# Reading a nanobody interface on an addiction module antitoxin, one mutant at a time

## How the starting design sits

Our target is an addiction module antitoxin, and the sequence here may be one domain of it. Our binder is a nanobody, a single antibody domain that reaches its target mostly through three loops: CDR1, CDR2 and CDR3. Residues are counted straight along each chain, not by an antibody numbering scheme.

Target: MYRLRFEKRVFKDLDKIPNNDALRIDNNIRMLKENPHPPGSKKLTGEHSLYRIRQGNYRIIYTVSHATREVRILAVRHRKEAYR

Starting binder: QVQLQESGGGLVQAGGSLTLSCAVSGLTSRYNILGWFRQAPGKEREFVAAILTFVDEPYYTDSVKGRFTISRDNAKNTVFLQMNSLKPEDTAVYYCAAVDLRYSTNESSPSAYAYWGQGTQVTVSS

Folding the sequences together gives this model.
């Protein structure tokens, strides 16, 4: 099982998201502990171990370290802003 | 107003088990760190365990890994610390603490926590 770590901005991002969407995002993040590469995950171009998964109009941006068995959540962004 | 109340402390023999509870009320965010700290006489308050409430992600200090389990009861807003294989060096006052993750992500520093309970004594006899 992977351990979760969070960048501080994630909680500010989530606070701006409607509650139902935020709960679904929480569940998707929780599932990364068991499988950091779930169906629909995509590696982002040009970056080592940088990935995203989708939930509705939102993207969860994260990194994976297999060596330390950690998933680090970097941001939750609206789809128009997911690549910044 | 945020309130934290610990219970479940007591006297137990080495090798024994004890479950601490912390009743939590008044939190308005679902993005919190809830933590357990302990303080032995003459020592500084030290981190024991913490849990991130929205994903139930636990963190432990090294000396308790494999012996202690932090968990919570979502329905009752209660945080638990299950302590197994207790040792005399676990003797301390145990404190429950809380902070909103928007203001702190440092689960192991006492100064990062905004709200504290009154403490419950755990004594482990040899």
């Amino acid at each position: 099982m992977y351990r979760l770590r969070f960048e501080k901005r994630v909680f500010k991002d989530l606070d701006k998201i409607p509650n139902n969407d935020a709960l679904r995002i929480d569940n998707n993040i929780r599932m990364l502990k068991e499988n950091p590469h779930p169906p629909g995950s995509k590696k982002l171009t040009g970056e080592h171990s940088l990935y995203r998964i989708r939930q509705g109009n939102y993207r969860i941006i994260y990194t994976v370290s297999h060596a330390t068995r950690e998933v680090r959540i970097l941001a939750v962004r609206h789809r128009k802003e997911a690549y910044r | 107003q945020v309130q934290l109340q610990e219970s479940g402390g007591g006297l137990v023999q080495a090798g024994g088990s004890l479950t601490l509870s912390c009743a939590v009320s008044g939190l308005t965010s679902r993005y919190n760190i809830l933590g357990w700290f302990r303080q032995a006489p003459g020592k500084e308050r030290e981190f024991v365990a913490a849990i991130l409430t929205f994903v139930d992600e636990p963190y432990y200090t090294d000396s308790v890994k494999g012996r202690f389990t932090i968990s919570r009861d979502n329905a009752k807003n209660t945080v638990f610390l299950q302590m197994n294989s207790l040792k005399p060096e676990d003797t301390a006052v145990y404190y429950c603490a809380a902070v909103d993750l928007r203001y702190s992500t440092n689960e192991s520093s006492p100064s990062a926590y905004a709200y504290w309970g009154q403490g419950t004594q755990v004594t482990v006899s040899s």

All of this is computed, not measured: the structures are models, and each change in binding is read from how favorably a structure prediction model rates that variant's interface.

Let's look at the starting pose. In CDR2, the binder's L52, F54 and V55 cover a greasy patch around the target's L4, F6 and F11. E57 reaches K33 and the backbone of L4, and Y59 also bonds to that backbone while resting on R5. In CDR1, R30 pairs with the target's D26, and Y31 rests on L14. In CDR3, R102 pairs with D15, L101 touches F11, and T105 sits against K8 and F11.

Each mutant is compared with the parent, the best design so far. A mutant becomes the new parent only if it is predicted to bind better; otherwise we return to the same parent.

## Far along CDR3, and the tyrosines of CDR1 and CDR2

We begin with A112S. Its predicted effect on binding, judged against the parent, is neutral. A112 has no steady contact with the target, and neither does S112. Adding one small polar group out here probably gives the target little to respond to. The binder's R30 does lose its touch on L23, at no visible cost.

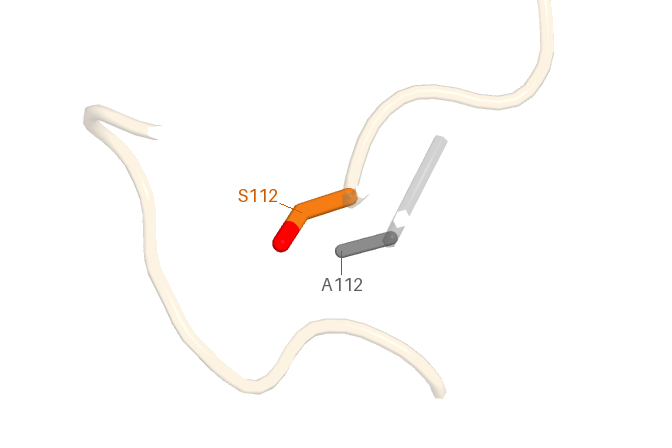
The A112S mutation in close-up, with the old side chain in gray and the new one in orange; no target residue, which would be blue, is close enough to be drawn. Dashes in these pictures mark polar contacts in a single prediction; some don't hold up in repeat predictions, and the text doesn't count them.

Next comes Y31V + L52V + Y59G. This mutant is likely a much poorer binder than the parent. In the parent, Y31 rests on L14, L52 covers F6, and Y59 holds the backbone of L4 and leans on R5. The model finds no settled placement for the mutant. All three mutations shrink a contacting side chain, so lost contact area is a reasonable inference, but we can't say which one matters most.

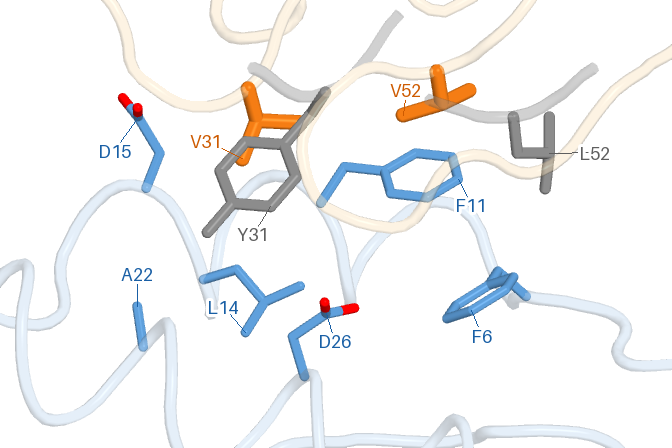
Y31V and L52V in close-up, with the target's F6, F11, L14, D15, A22 and D26.

Now T105F, in CDR3. The likely effect is that binding gets neither stronger nor weaker. T105 touches K8 and F11; F105 keeps K8 but loses F11. Elsewhere, F54 picks up L14. The extra aromatic bulk seems to buy nothing at this spot, perhaps because one contact is simply traded for another.

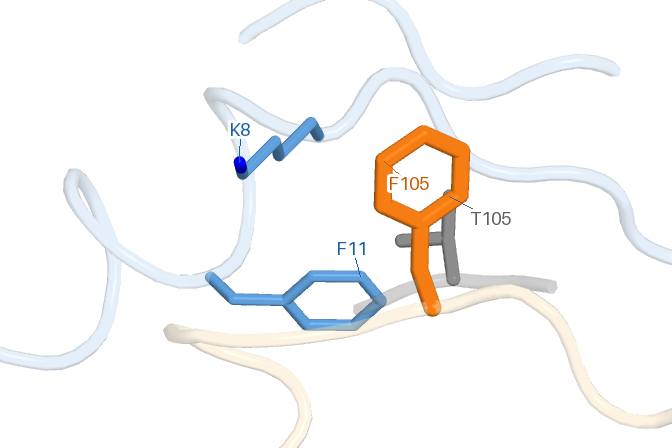
T105F in close-up, with the target's K8 and F11.

Then Y31F + V55I + Y59F. With these three introduced, the binder is predicted to become a much weaker one. Y31 had rested on L14, V55 on L4, F6 and the target's R30, and Y59 had held the backbone of L4. Again the model gives no dependable pose. Both tyrosines lose their hydroxyl, and a phenylalanine at 59 can't make the side-chain hydrogen bond to L4. That may contribute, but the three mutations remain tangled together.

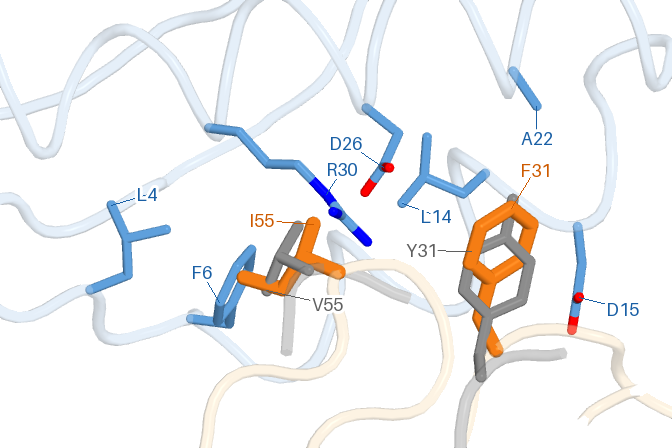
V55I and Y31F in close-up, with the target's L4, F6, L14, D15, A22, D26 and R30.

So what does Y31F do alone? Its predicted effect, judged against the parent, is a large reduction. This isolates position 31: tyrosine and phenylalanine differ by one hydroxyl, and the ring is kept. Yet the parent's listed contact is only packing against L14, with no hydrogen bond from Y31, and the mutant has no reliable pose to inspect. The contacts don't explain the size of this drop.

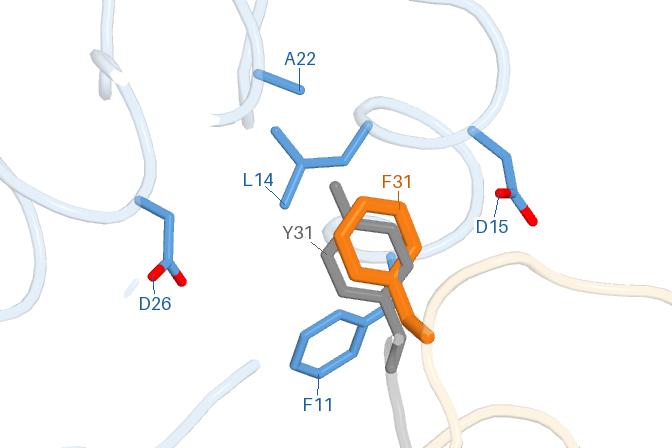
Y31F in close-up, with the target's F11, L14, D15, A22 and D26.

The same mutation returns with a partner in Y31F + R102P, likely a poorer binder than the parent. R102 had paired with D15 and packed on F11. Proline has no charge to offer D15, but Y31F already does harm alone, so the proline's own share stays unknown. Here too, the model settles on no clear pose.

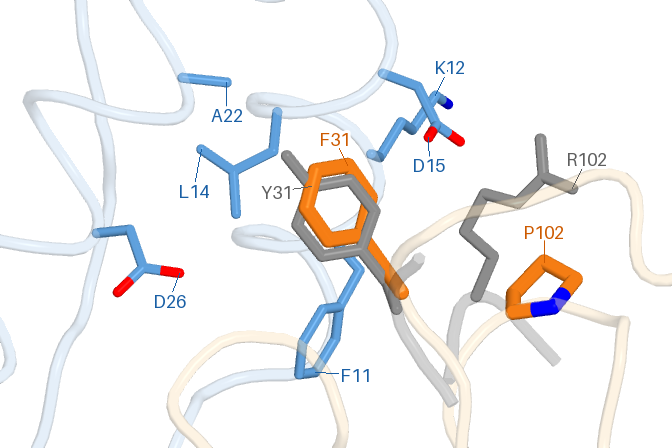
Y31F and R102P in close-up, with the target's F11, K12, L14, D15, A22 and D26.

## The strand edge, where CDR2 meets L4, R5 and K33

We move to Y59Q. The likely effect is that binding gets neither stronger nor weaker. Y59 gives up its hydrogen bond to the backbone of L4, and Q59 only grazes R5. But the neighborhood shifts: the backbone of D56 now bonds to K33, E57 touches R3, and the backbone of S104 bonds to K8. R102 loses its packing on D15, and T105 its contact with K8. Those gains may offset the losses.

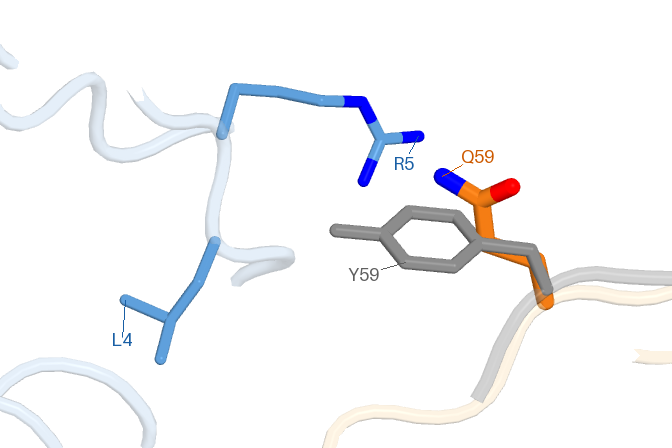
Y59Q in close-up, with the target's L4 and R5.

Next is V55I + R102D. With this pair introduced, the binder is expected to become a much weaker one. V55 had covered L4, F6 and the target's R30, while R102 had paired with D15. An aspartate at 102 would put negative charge near negative D15, a likely source of repulsion. Still, V55I came along, and with no trustworthy pose we can't divide the blame.

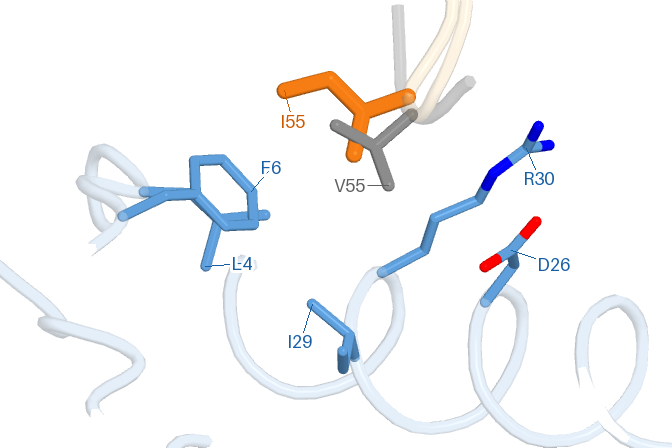
V55I in close-up, with the target's L4, F6, D26, I29 and R30.

What about the charge at 57? The predicted effect of E57N, judged against the parent, is neutral. This may surprise you, because E57 had a salt bridge with K33 and a hydrogen bond to the backbone of L4. N57 keeps only packing on K33. In CDR1, meanwhile, R30 gains a hydrogen bond to N19, and Y31 gains one to D26. The new polar contacts perhaps compensate for the lost pairing.

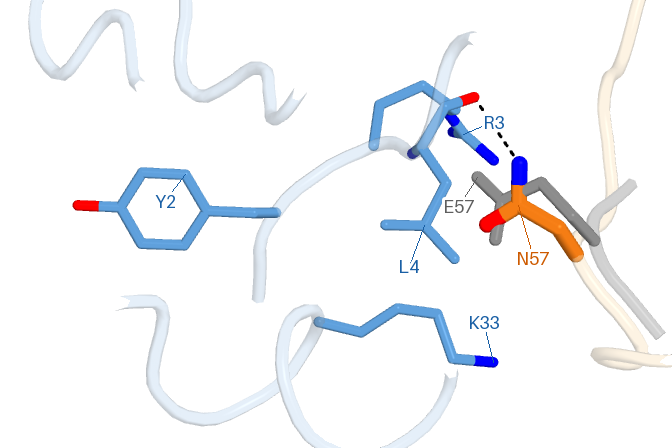
E57N in close-up, with the target's Y2, R3, L4 and K33.

Back to 59 with Y59I, likely on par with the parent. Isoleucine can't make the side-chain hydrogen bond to L4, and I59 keeps no steady target contact at all. As with Y59Q, the backbone of D56 bonds to K33 and E57 touches R3; R30 also reaches A22. This edge appears able to rearrange around a lost tyrosine.

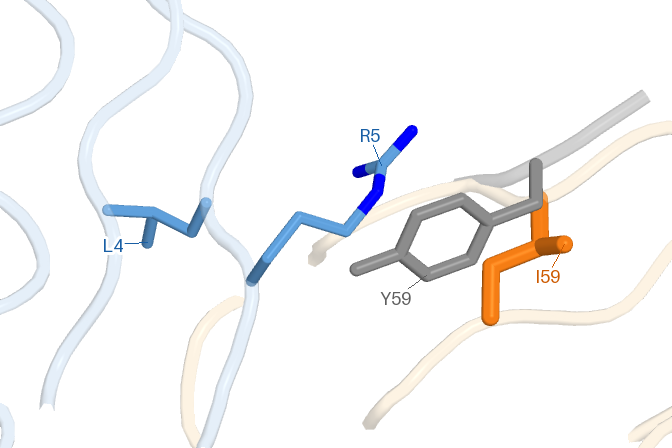
Y59I in close-up, with the target's L4 and R5.

## CDR1 and CDR3 over the helices

Now Y31M + R102Y. The likely effect is that binding gets much weaker. Y31 loses its aromatic ring, and R102 loses the positive charge that paired with D15. Either could hurt, but the two were changed together and the model offers no firm pose, so we leave the blame shared.

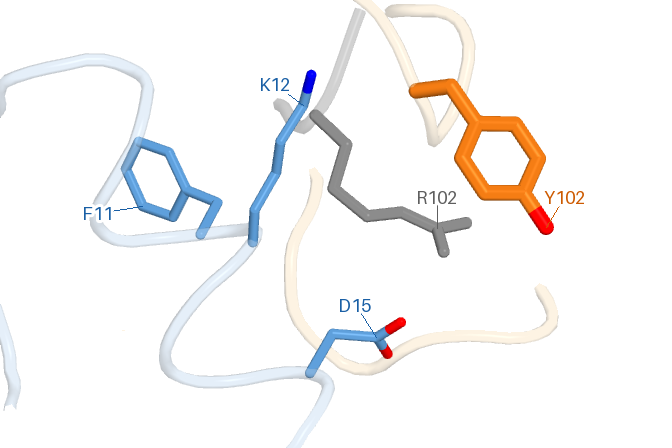
R102Y in close-up, laid onto the earlier design's pose, with the target's F11, K12 and D15.

Next, R30S. Once it is introduced, the binder is predicted to become a tighter one, and this mutant is our new parent. On paper it gives things up: R30's salt bridge with D26 and its packing on L23 are gone, and S30 has no steady contact. But F54 now reaches L14 and I29, and V55 reaches D26. The smaller serine may let CDR2 settle more fully onto the greasy patch.

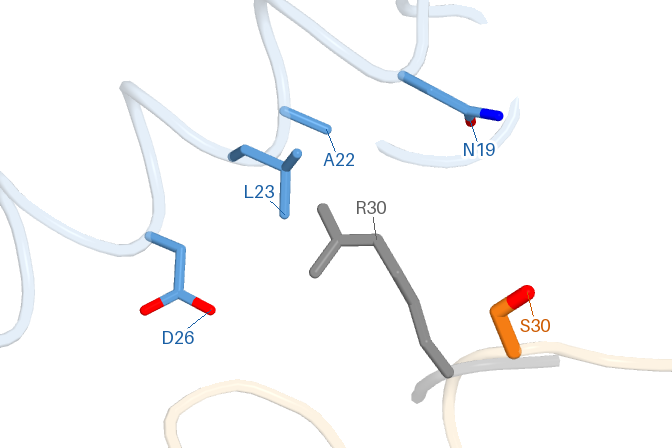
R30S in close-up, with the target's N19, A22, L23 and D26.

## Positions that hold the loops: 53 and 34

With S30 in place, we try T53V. Its predicted effect, judged against the parent, is a large reduction. Neither T53 nor V53 touches the target steadily, so any cause is indirect. Y31 loses F11, F54 loses I29 and V55 loses D26, while the backbones of V55 and D56 bond to K33. Swapping a polar side chain for a greasy one may disturb the loop itself.

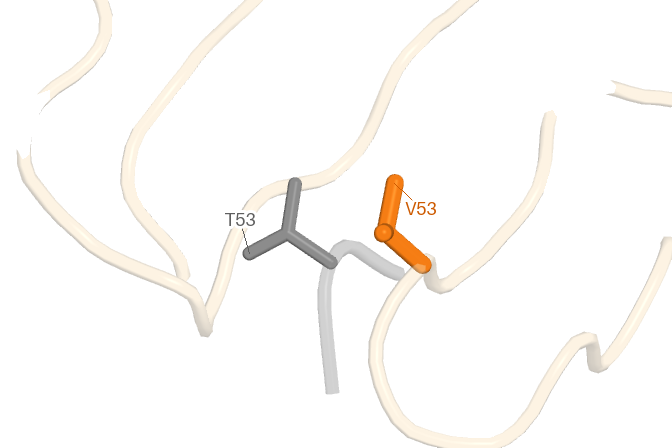
T53V in close-up; no target residue is close enough to be drawn.

Then L34E, likely a poorer binder than the parent. This position doesn't touch the target either. F54 loses L14 and I29, and V55 loses D26, although E57 gains a salt bridge with R3 and the CDR2 backbone gains hydrogen bonds to K33 and the target's R30. A charge replacing a greasy leucine probably unsettles the nanobody's own packing.

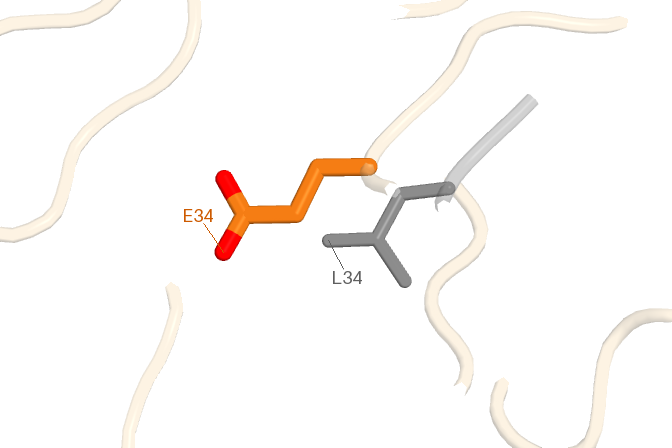
L34E in close-up; no target residue is close enough to be drawn.

## CDR1, CDR2 and CDR3 around N19, D15 and R30

Here is S30R + Y103E. The likely effect is that binding gets stronger, so this becomes the parent. Arginine is back at 30, and this time it hydrogen-bonds to N19. At 103, the tyrosine barely met K8, and so does the glutamate. Negative charge near a lysine is plausibly welcome, but the two mutations can't be separated. The parent is now the starting design plus Y103E.

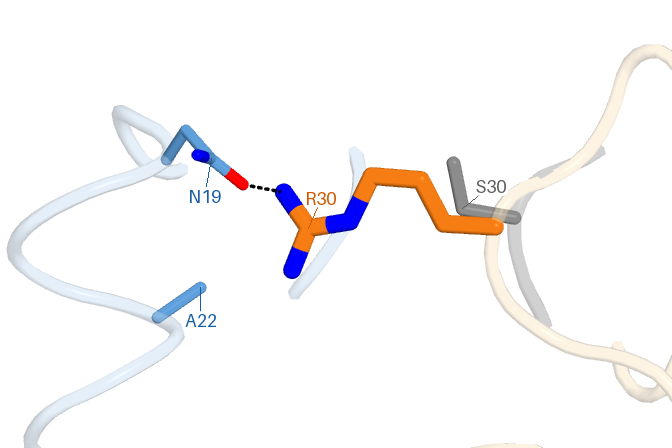
S30R in close-up, with the target's N19 and A22.

On this parent we try T53V + R102K. With both introduced, the binder is predicted to become a weaker one. K102 keeps the salt bridge with D15 and the packing on F11, losing only K12. F54 again loses L14 and I29, and V55 loses D26. T53V did harm alone in an earlier parent, so it is the likelier culprit, though this mutant doesn't prove it.

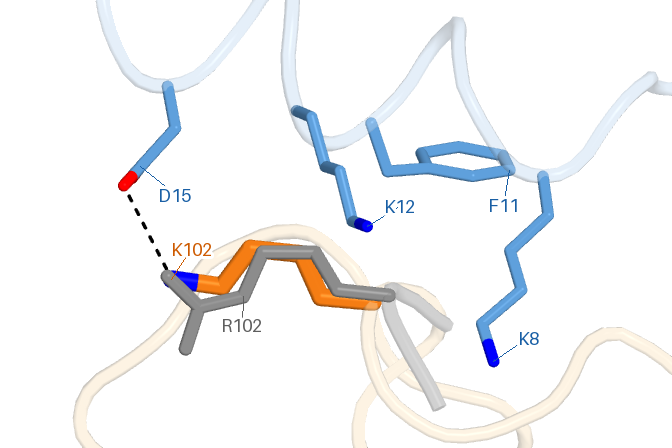
R102K in close-up, with the target's K8, F11, K12 and D15.

D56Q comes next, and its predicted effect, judged against the parent, is a reduction. In this parent, D56 forms a salt bridge with the target's R30. Glutamine is neutral, so that pairing goes, and Q56 has no steady contact. The binder's own R30 gains a salt bridge with D26, but F54 and V55 lose contacts on L14, I29 and D26. Losing the charge pair is a likely reason.

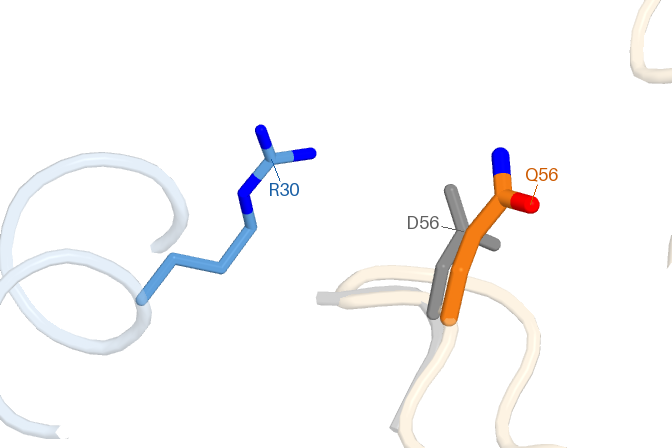
D56Q in close-up, with the target's R30.

Now R102H, likely on par with the parent. H102 drops the salt bridge but hydrogen-bonds to D15 and to the backbone of F11, while still packing on both residues. F54 loses L14 and I29 here too, without a predicted penalty. Polar contact with D15 may be enough to hold this spot level.

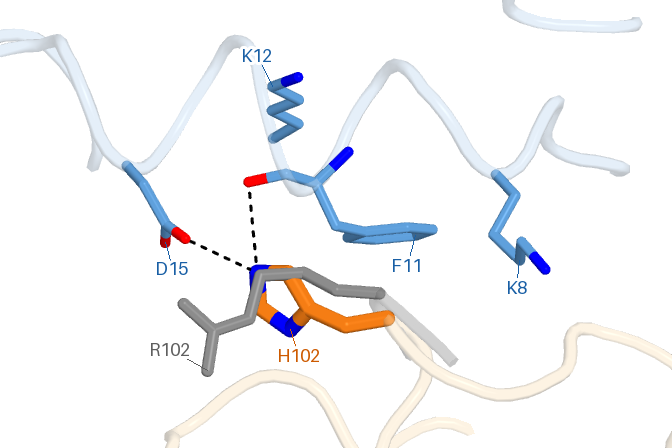
R102H in close-up, with the target's K8, F11, K12 and D15.

Then V99G + R102K + A114K. The likely effect is that binding gets stronger, and all three mutations are carried forward. K102 reproduces what R102 did: salt bridge with D15, packing on F11, K12 and D15. Positions 99 and 114 have no steady contact before or after. The one listed gain is R30's hydrogen bond to the backbone of I17. The contacts don't tell us which mutation helps.

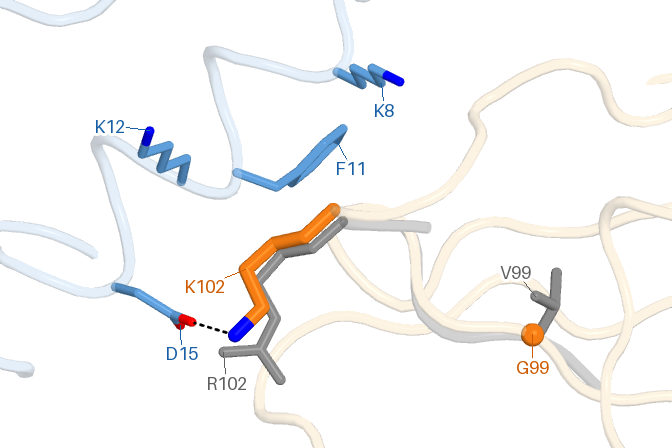
R102K and V99G in close-up, with the target's K8, F11, K12 and D15.

## The assembled interface

That mutant is the best design overall, predicted to be far better than the start. It carries V99G, R102K, Y103E and A114K; position 30 is arginine again, as it was at the beginning.

Final binder: QVQLQESGGGLVQAGGSLTLSCAVSGLTSRYNILGWFRQAPGKEREFVAAILTFVDEPYYTDSVKGRFTISRDNAKNTVFLQMNSLKPEDTAVYYCAAGDLKESTNESSPSAYKYWGQGTQVTVSS

The modelled interface is a confident one. F54 covers F6, F11, L14, D26 and I29, with V55 beside it. R30 bonds to N19 and to the backbones of L14 and I17. D56 pairs with the target's R30, E57 with K33, K102 with D15, and E107 with R5. One blemish remains: K65 sits near R3, like charge beside like.

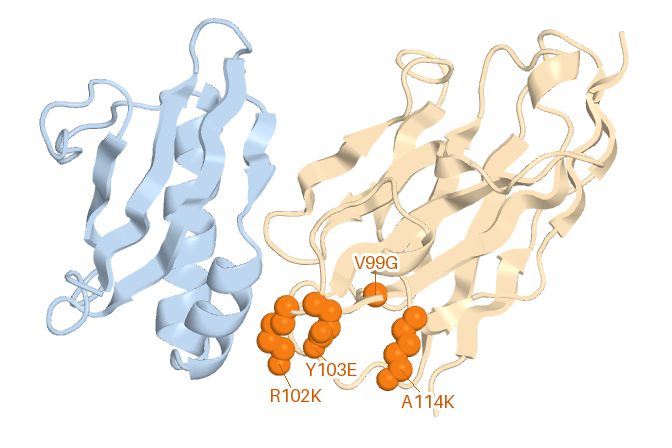
The whole final complex, target in pale blue and binder in pale orange, with the side chains that differ from the start shown as orange spheres.

## What this target wants from a binder

The predictions favor a greasy CDR2 center, with F54 and V55 over L4, F6, F11 and I29. F54 was never mutated, and L52V and V55I appeared only in failing combinations, so their individual value is inferred from contacts.

Around that center, they favor charge matching. An acid at 56 suits the target's R30, and losing it costs binding. At 102, a side chain with polar reach toward D15 looks right: histidine holds level, and lysine keeps the salt bridge, although its mutants split between better and worse. Aspartate, proline and tyrosine there were seen only alongside other mutations, in mutants that did poorly.

Keep Y31. Even phenylalanine is predicted to cost a lot, for reasons the contacts don't show. Keep T53 and L34 too, since residues that never touch the target can still matter, perhaps by shaping the loops that do.

Other places are more forgiving. Position 59 accepts glutamine or isoleucine, 57 accepts asparagine, 105 accepts phenylalanine and 112 accepts serine, all without predicted gain. Position 30 depends on its surroundings: serine helped in one parent, and arginine returned in a better design together with Y103E. So judge a contact by what the whole interface does when it changes, not by how good it looks alone.